The starting design is a 69-residue, three-helix minibinder set against the alkyl hydroperoxide reductase subunit C/thiol specific antioxidant domain-containing protein of Sulfodiicoccus acidiphilus. All structures and outcomes described here are computed predictions, unverified by measurement.

Target sequence: MAQPMKVKEVCDFDLNSYRGRNLVLFFYIKDFAKLCTVEAIAFRDKIEYFHSFETEVIGVSKDPVDTHVKFSEEFSLPFTLVSDPKDALRQRFGLKDFMKCRATVLVDSVGKERFRYCSLFDPVSHVRETLRVLSEL

Starting binder: GIDWRRFKASIMDQLRAQIAKTKAEDIADDPHERIQLALNEEILRKLERLAREGNYDPAVILKQLGDHL

Modelled complex:
């Protein structure tokens, strides 16, 4: 889908709908927080590399849909943001530790987790390391 | 409970290590890395000020981290 819904509640997000493509889920803390903004912009600026690996990028945080819409529009984010206020998706991936509050998970085209990356103070590395792993699949 | 003094010290140590690692790398032509470094230095300065003031209130620490993270 060239222009999917830019913002979804987690109840409308279906991991199985991404079969056939790789999926990068980046879990971040808060819309408009300073390092979170750097992270989102870094993913945005590399989006064509992810697409070249047949990979979709999804941002996940607790923020409500209204805030996600503003965040997406302000920074022209070309990927979907998922509102997960109760951390259901984060818990599904076992990312409850504070040091995992900034984390990225790569799920391949058949639904298998291939990579996870946690770095609280190096958001830019999430993009670089995930692209590196994608290039080696 | 959480020993918030030790938790804050661990976060500051990790932040110092990240700043040192980034400064050791040549990031002159990477604008995202330069912005990230400046933000991490700002976060560290805020946490250091709170430590000098003896402020270990977890609500204050978490707010400072949340607004910058």
């Amino acid at each position: 889908m060239a222009q999917p819904m830019k913002v979804k509640e987690v109840c409308d997000f279906d991991l199985n709908s991404y079969r056939g493509r790789n999926l990068v889920l980046f879990f971040y803390i808060k819309d408009f927080a300073k390092l979170c903004t750097v992270e989102a912009i870094a993913f945005r600026d590399k989006i064509e590399y992810f697409h070249s690996f047949e990979t979709e990028v999804i941002g996940v945080s607790k923020d409500p849909v209204d805030t996600h819409v503003k965040f997406s529009e302000e920074f022209s984010l070309p990927f979907t943001l998922v509102s997960d206020p109760k951390d259901a998706l984060r818990q599904r991936f076992g990312l409850k530790d504070f040091m995992k509050c900034r984390a990225t998970v790569l799920v391949d085209s058949v639904g298998k987790e291939r990579f996870r990356y946690c770095s609280l103070f190096d958001p830019v590395s999430h993009v670089r390391e995930t692209l590196r792993v994608l290039s080696e699949l | 409970g959480i020993d918030w003094r030790r938790f804050k010290a661990s976060i500051m140590d990790q932040l110092r290590a990240q700043i040192a690692k980034t400064k050791a790398e040549d990031i002159a032509d990477d604008p995202h890395e330069r912005i990230q470094l400046a933000l991490n230095e700002e976060i560290l300065r805020k946490l250091e000020r709170l430590a000098r003031e003896g402020n270990y209130d977890p609500a204050v620490i978490l707010k400072q981290l949340g607004d910058h993270l």

The binder's first helix rests on target Phe98, Met99 and Phe121. Its second touches target Lys34, Leu35, Asp45 and the Phe121–Val124 stretch. Its tail, Asp67 to Leu69, forms backbone hydrogen bonds with target Lys34 to Cys36. Each step modifies the parent, meaning the best design so far, and residues belong to the binder unless marked as the target's.

When glutamine 36 to methionine, glutamate 42 to serine and histidine 68 to phenylalanine are introduced, predicted binding weakens, and the parent stays. Gln36's hydrogen bonds to target Asp122 and Val124 disappear, as do Glu42's salt bridge and His68's hydrogen bond to target Lys34. These polar losses may add up.

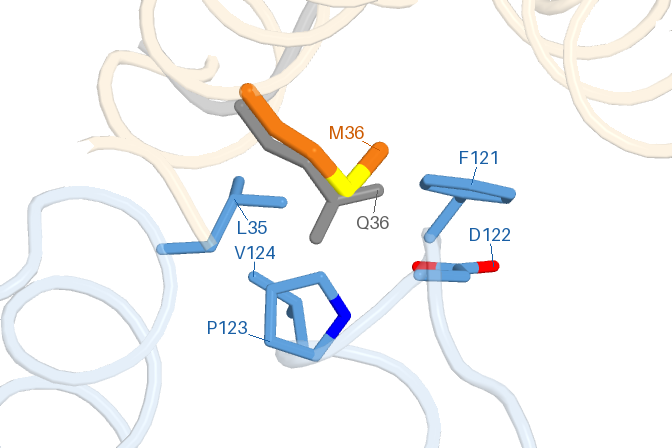
Glutamine 36 to methionine near target Asp122, Pro123 and Val124, with the old side chain gray, the new one orange and target residues blue. Throughout, dashed lines are the polar contacts of just the one model drawn; the text goes by what most predictions agree on, which may be fewer bonds.

Versus the parent, the variant with phenylalanine 7 to glutamine and lysine 21 to glutamate is predicted to bind about equally well, and is not kept. Gln7 only grazes target Phe98, where Phe7 packed, and position 21 makes no lasting contact either way. The aromatic contact seems dispensable.

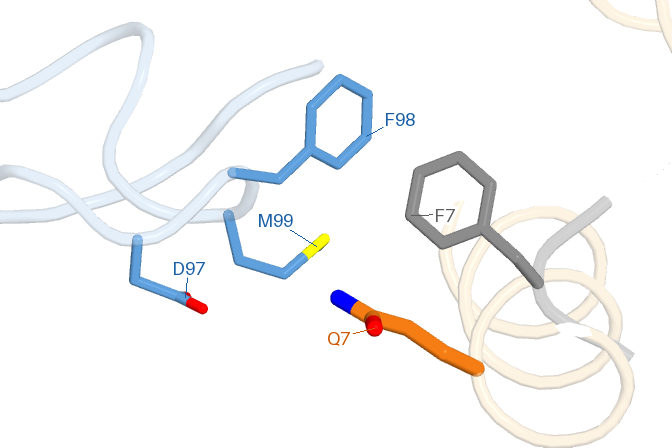
Phenylalanine 7 to glutamine near target Asp97, Phe98 and Met99.

Owing to asparagine 40 to tryptophan and leucine 69 to valine, the modelled complex weakens greatly, and both are dropped. In the parent, Asn40 hydrogen-bonds to the backbone of target Phe121, while Leu69 nestles among target Ile29, Leu120 and Phe121. The variant cannot be placed reliably, so crowding at 40 and underfilling at 69 are only guesses.

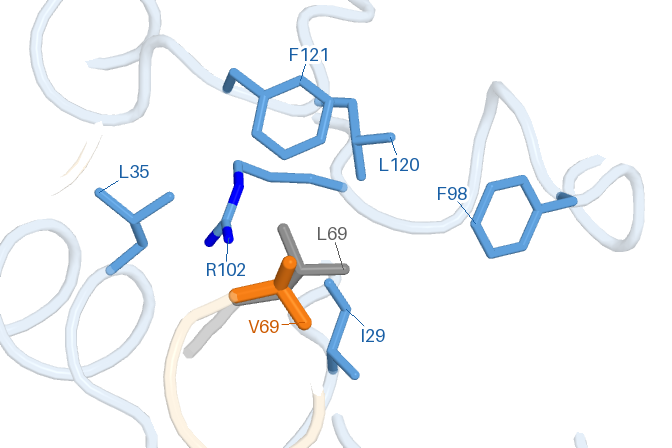
Leucine 69 to valine near target Ile29, Leu120 and Phe121.

The mutant with glutamine 14 to alanine and isoleucine 43 to threonine looks like a large setback in predicted binding, and is discarded. Gln14 had leaned on target Met99 and Ile43 on target Leu35. Smaller side chains may remove useful packing, but there is no trustworthy pose to confirm it.

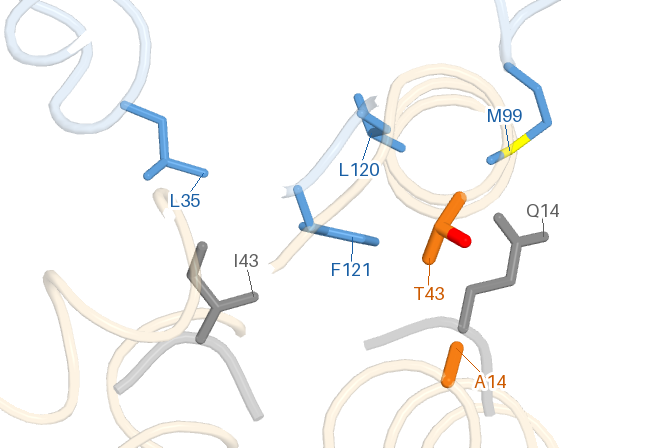
Isoleucine 43 to threonine and glutamine 14 to alanine, overlaid on the parent's pose near target Leu35, Met99 and Phe121.

When methionine 12 to isoleucine and glutamine 36 to alanine are introduced, predicted binding improves, and both carry forward. Position 12 has no steady target contact. Ala36 gives up glutamine's hydrogen bonds but still touches target Pro123, while Gln14 gains target Phe121 and His68 packs against target Leu35, which Ile43 leaves. A small residue may let the interface resettle, though Ile12 could contribute through the fold.

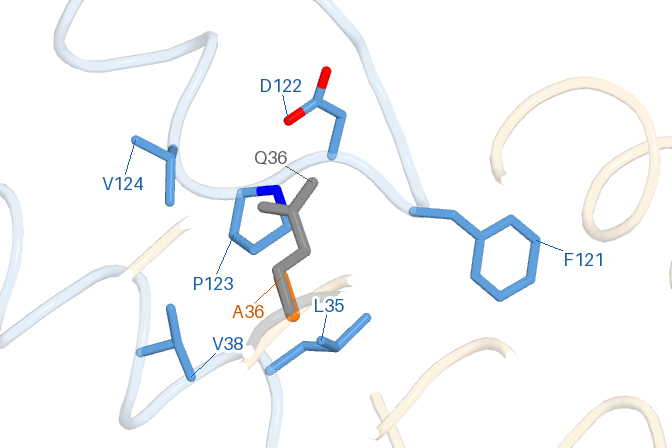
Glutamine 36 to alanine near target Asp122, Pro123 and Val124.

Versus this new parent, the variant with histidine 32 to asparagine and glycine 66 to glutamate is expected to bind about as well, and is set aside. Asn32 keeps the hydrogen bond to target Asp45 but sheds packing against target Ile41, Ala42 and Val124. Glu66 adds a salt bridge to target Lys30, with no net benefit for the pair.

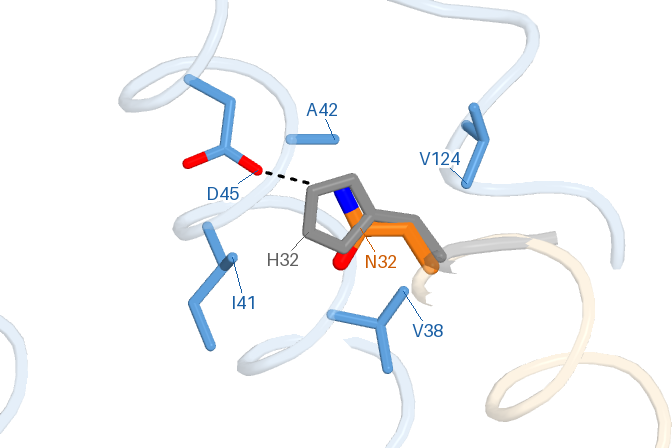
Histidine 32 to asparagine near target Ile41, Ala42, Asp45 and Val124.

With phenylalanine 7 to tyrosine and aspartate 67 to histidine, the computed complex weakens, so the parent stands. Tyr7 trades target Phe98 for target Met99 and a hydrogen bond to target Asp97. His67 keeps its backbone bond but forfeits the salt bridge to target Lys30, perhaps part of the cost.

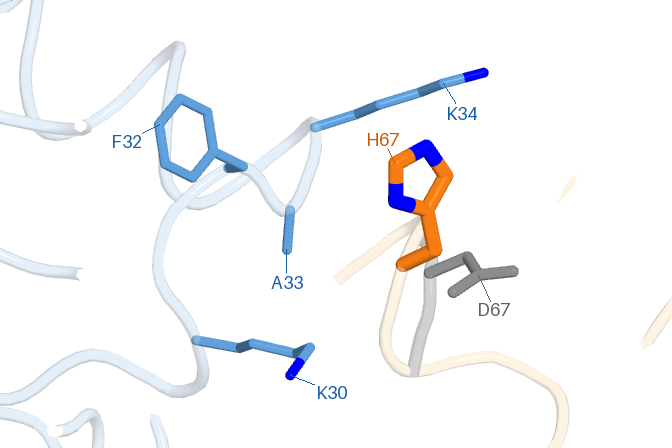
Aspartate 67 to histidine near target Lys30 and Lys34.

The mutant combining aspartate 67 to isoleucine, histidine 68 to isoleucine and leucine 69 to phenylalanine looks far weaker in the prediction, and is rejected. Phe69 reaches further, to target Phe98 and Cys101, but Ile67 loses aspartate's polar bonds and Ile68 loses histidine's packing against target Leu35 and Phe121. A greasier tail apparently cannot compensate.

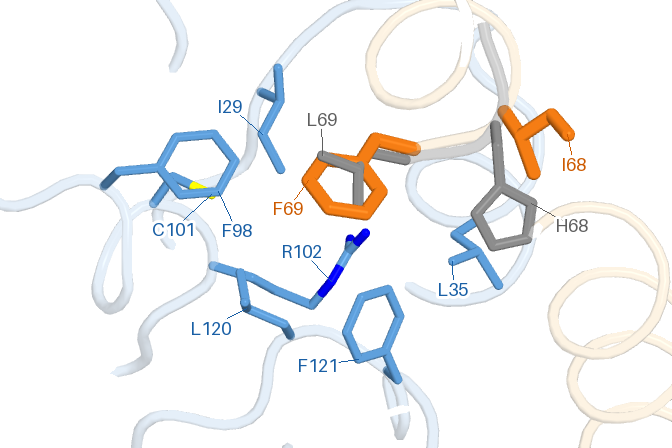
Leucine 69 to phenylalanine and histidine 68 to isoleucine near target Leu35, Phe98, Cys101 and Phe121.

When leucine 15 to valine, proline 31 to arginine and histidine 32 to asparagine are introduced, predicted binding is essentially unchanged, and none is kept. Val15 still meets target Phe121, Arg31 finds no stable partner, and Asn32 again loses packing but holds target Asp45. The shorter side chains seem to preserve what matters.

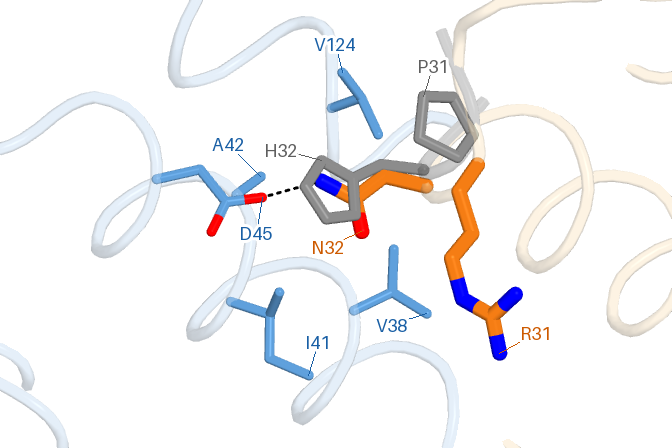
Histidine 32 to asparagine and proline 31 to arginine, with target Ala42, Asp45 and Val124.

Versus the parent, the variant with leucine 15 to valine and isoleucine 43 to phenylalanine is predicted to be the stronger binder, and takes its place. Ile43 had no steady contact, whereas Phe43 joins Val15 against target Phe121. Packing between aromatic rings is a plausible reason, although neither replacement is tested alone.

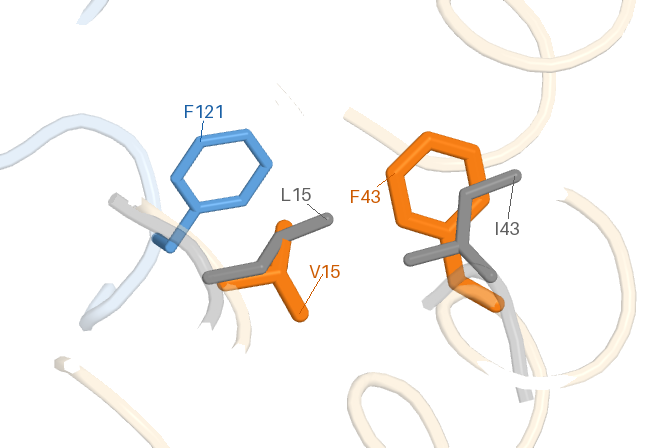
Leucine 15 to valine and isoleucine 43 to phenylalanine near target Phe121.

Owing to glutamine 18 to glutamate, isoleucine 35 to valine and phenylalanine 43 to tryptophan, the modelled complex weakens, and the parent remains. Glu18 swaps a hydrogen bond to target Asp122 for a like charge beside it, a likely penalty. Trp43 still contacts target Phe121, and position 35 only brushes target Val38 either way.

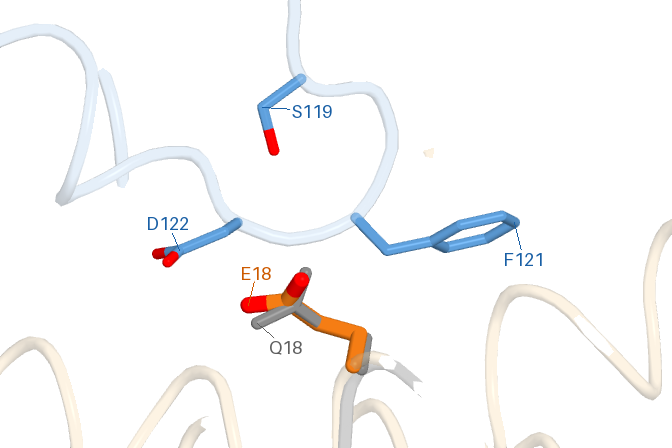
Glutamine 18 to glutamate near target Phe121 and Asp122.

The mutant with histidine 32 to valine, isoleucine 35 to methionine and histidine 68 to isoleucine looks like a major loss of predicted affinity, and is dropped. Val32 cannot hydrogen-bond to target Asp45, and Met35 merely skims target Val38. Ile68 loses histidine's packing and its backbone bond to target Lys34. The interface seems to loosen in separate places at once.

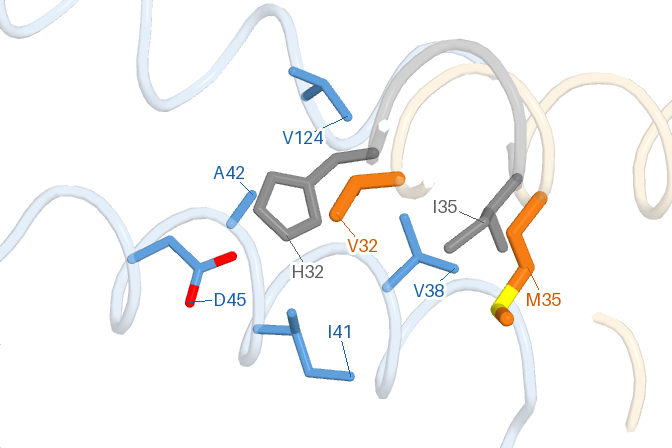
Histidine 32 to valine and isoleucine 35 to methionine near target Val38, Asp45 and Val124.

When glutamate 33 to lysine and alanine 36 to methionine are introduced, computed binding hardly moves, and the parent is retained. Glu33 paired with target Arg128 while lying near the negative target Asp122. Lys33 reverses that arrangement, so attraction and repulsion may still cancel. Its hydrogen bond to target Ser125 and Met36's wider packing bring no net gain.

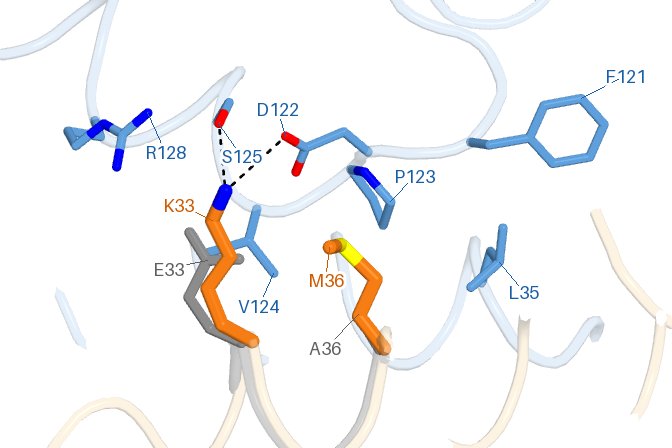
Glutamate 33 to lysine and alanine 36 to methionine near target Asp122, Pro123, Ser125 and Arg128.

Versus the parent, the variant with valine 15 to leucine, proline 31 to arginine and glutamate 33 to alanine is predicted to bind comparably, and is not adopted. Leu15 touches target Phe121 as valine did, and Arg31 remains unengaged. Ala33 removes both the favorable and the unfavorable charge pairing, possibly an even trade.

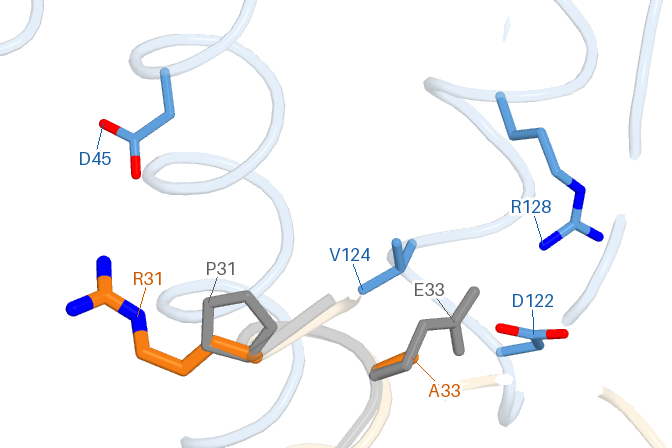
Glutamate 33 to alanine and proline 31 to arginine, with target Asp122, Val124 and Arg128.

With leucine 39 to glutamine, asparagine 40 to isoleucine and lysine 46 to aspartate, the predicted complex weakens sharply, and all are discarded. Gln39 keeps leucine's partners, and Asp46 removes a like charge near target Lys34. However, Ile40 cannot hydrogen-bond to the backbone of target Phe121, and His68 loses its packing, suggesting that Asn40 helps organize this region.

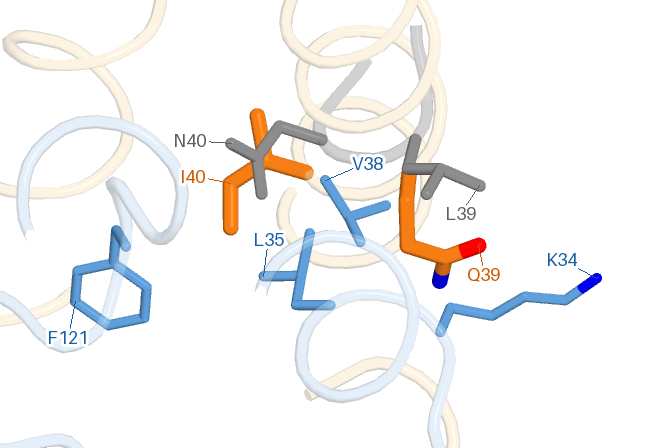
Leucine 39 to glutamine and asparagine 40 to isoleucine near target Lys34, Leu35 and Phe121.

The mutant with asparagine 40 to tyrosine and histidine 68 to tryptophan looks far worse in modelled binding, leaving the parent in place. Tyr40 gains packing and a hydrogen bond to target Asp122 but loses the bond to target Phe121's backbone. Trp68 shifts its packing from target Leu35 and Phe121 to target Lys34. The larger rings may fit poorly here.

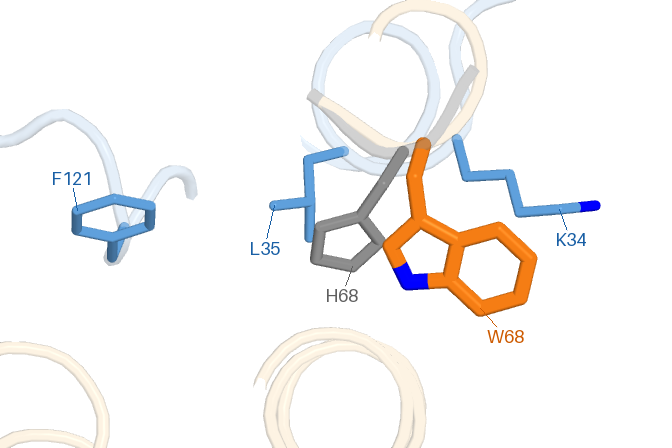
Histidine 68 to tryptophan near target Lys34, Leu35 and Phe121.

When lysine 8 to leucine, histidine 32 to asparagine and glutamate 33 to alanine are introduced, predicted binding improves, and all carry forward. Asn32 holds target Asp45 and Ala42, Ala33 sheds glutamate's mixed charge pairings, and Leu69 gains target Phe98. Leu8 makes no steady target contact. Asn32 and Ala33 each appeared in neutral steps, so their combination or an indirect effect of Leu8 may matter, but the contacts do not settle it.

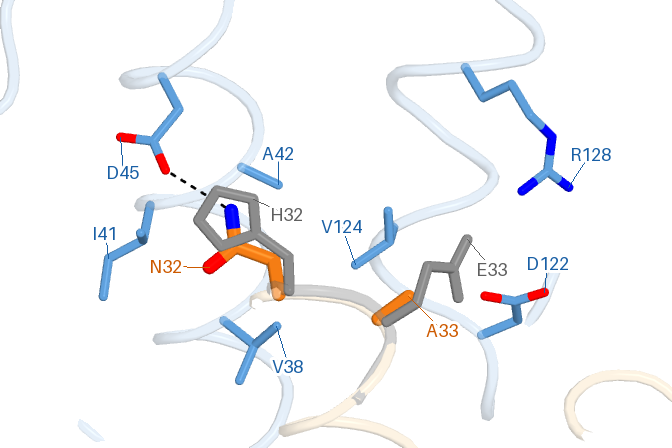
Histidine 32 to asparagine and glutamate 33 to alanine near target Ala42, Asp45, Asp122 and Arg128.

Versus that parent, the variant with aspartate 67 to glutamine, histidine 68 to lysine and leucine 69 to tyrosine is predicted to be much the weaker binder, and is rejected. The tail's backbone pairing with target Lys34 to Cys36 vanishes. Lys68 and Tyr69 disengage and Gln67 moves to target Phe98, so the tail apparently no longer fits its site.

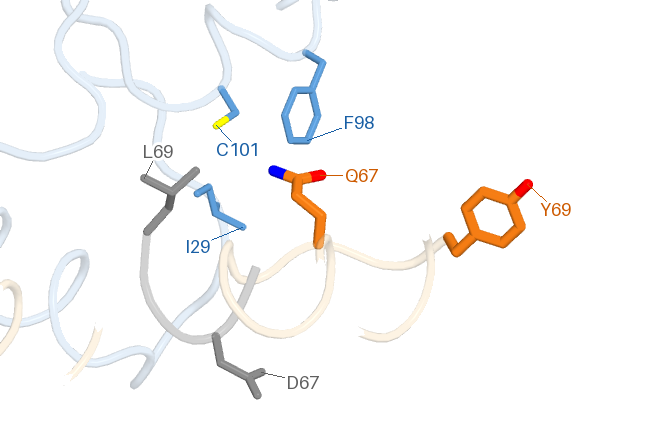
Leucine 69 to tyrosine and aspartate 67 to glutamine, with the old binder overlaid on the new pose beside target Ile29, Phe98 and Cys101.

With alanine 28 to serine, asparagine 32 to histidine and alanine 33 to glutamine, the modelled complex holds about as before, and the parent stays. Ser28 has no steady partner, His32 keeps the bond to target Asp45, and Gln33 hydrogen-bonds to target Asp122. Both His32 and Gln33 rest on target Val124, where extra contact seems to add little.

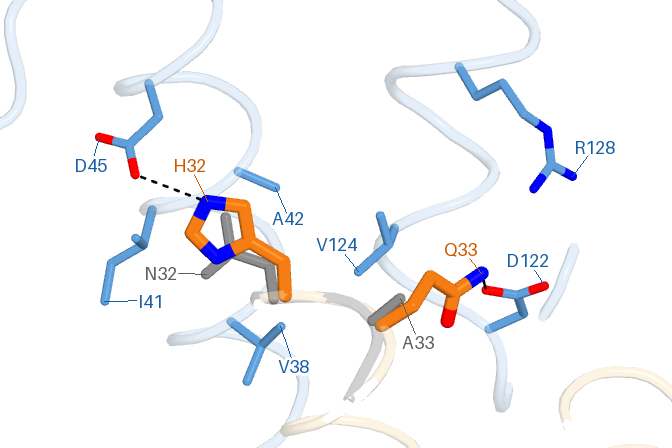
Asparagine 32 to histidine and alanine 33 to glutamine near target Asp45, Asp122 and Val124.

The best design overall carries Leu8, Ile12, Val15, Asn32, Ala33, Ala36 and Phe43. It is predicted to bind far better than the start, with a confidently modelled interface.

Final binder: GIDWRRFLASIIDQVRAQIAKTKAEDIADDPNARIALALNEEFLRKLERLAREGNYDPAVILKQLGDHL

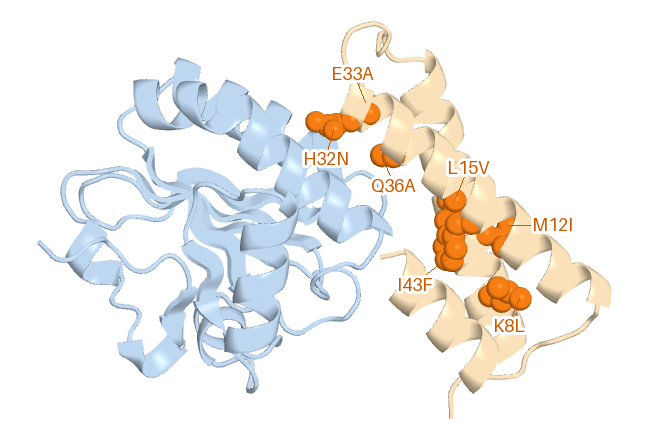
The final complex, with the target pale blue, the binder pale orange and side chains that differ from the start as orange spheres.

The predictions favor a binder that surrounds target Phe121, with valine or leucine at 15, phenylalanine at 43, glutamines at 14 and 18, and Asn40 bonding to its backbone. They also favor an Asp67–His68–Leu69 tail paired with target Lys34 to Cys36, its leucine tucked among nonpolar residues. Position 32 is best served by a hydrogen-bond donor for target Asp45, either asparagine or histidine. Alanine suffices at 36, and position 33 tolerates either charge or none.

Because replacements always come in groups, the warnings are inferences. The predictions argue against hydrophobic or bulky residues at 40, rewriting the tail, shrinking 14 and 43 together, removing the donor at 32, and placing an acid at 18 beside target Asp122.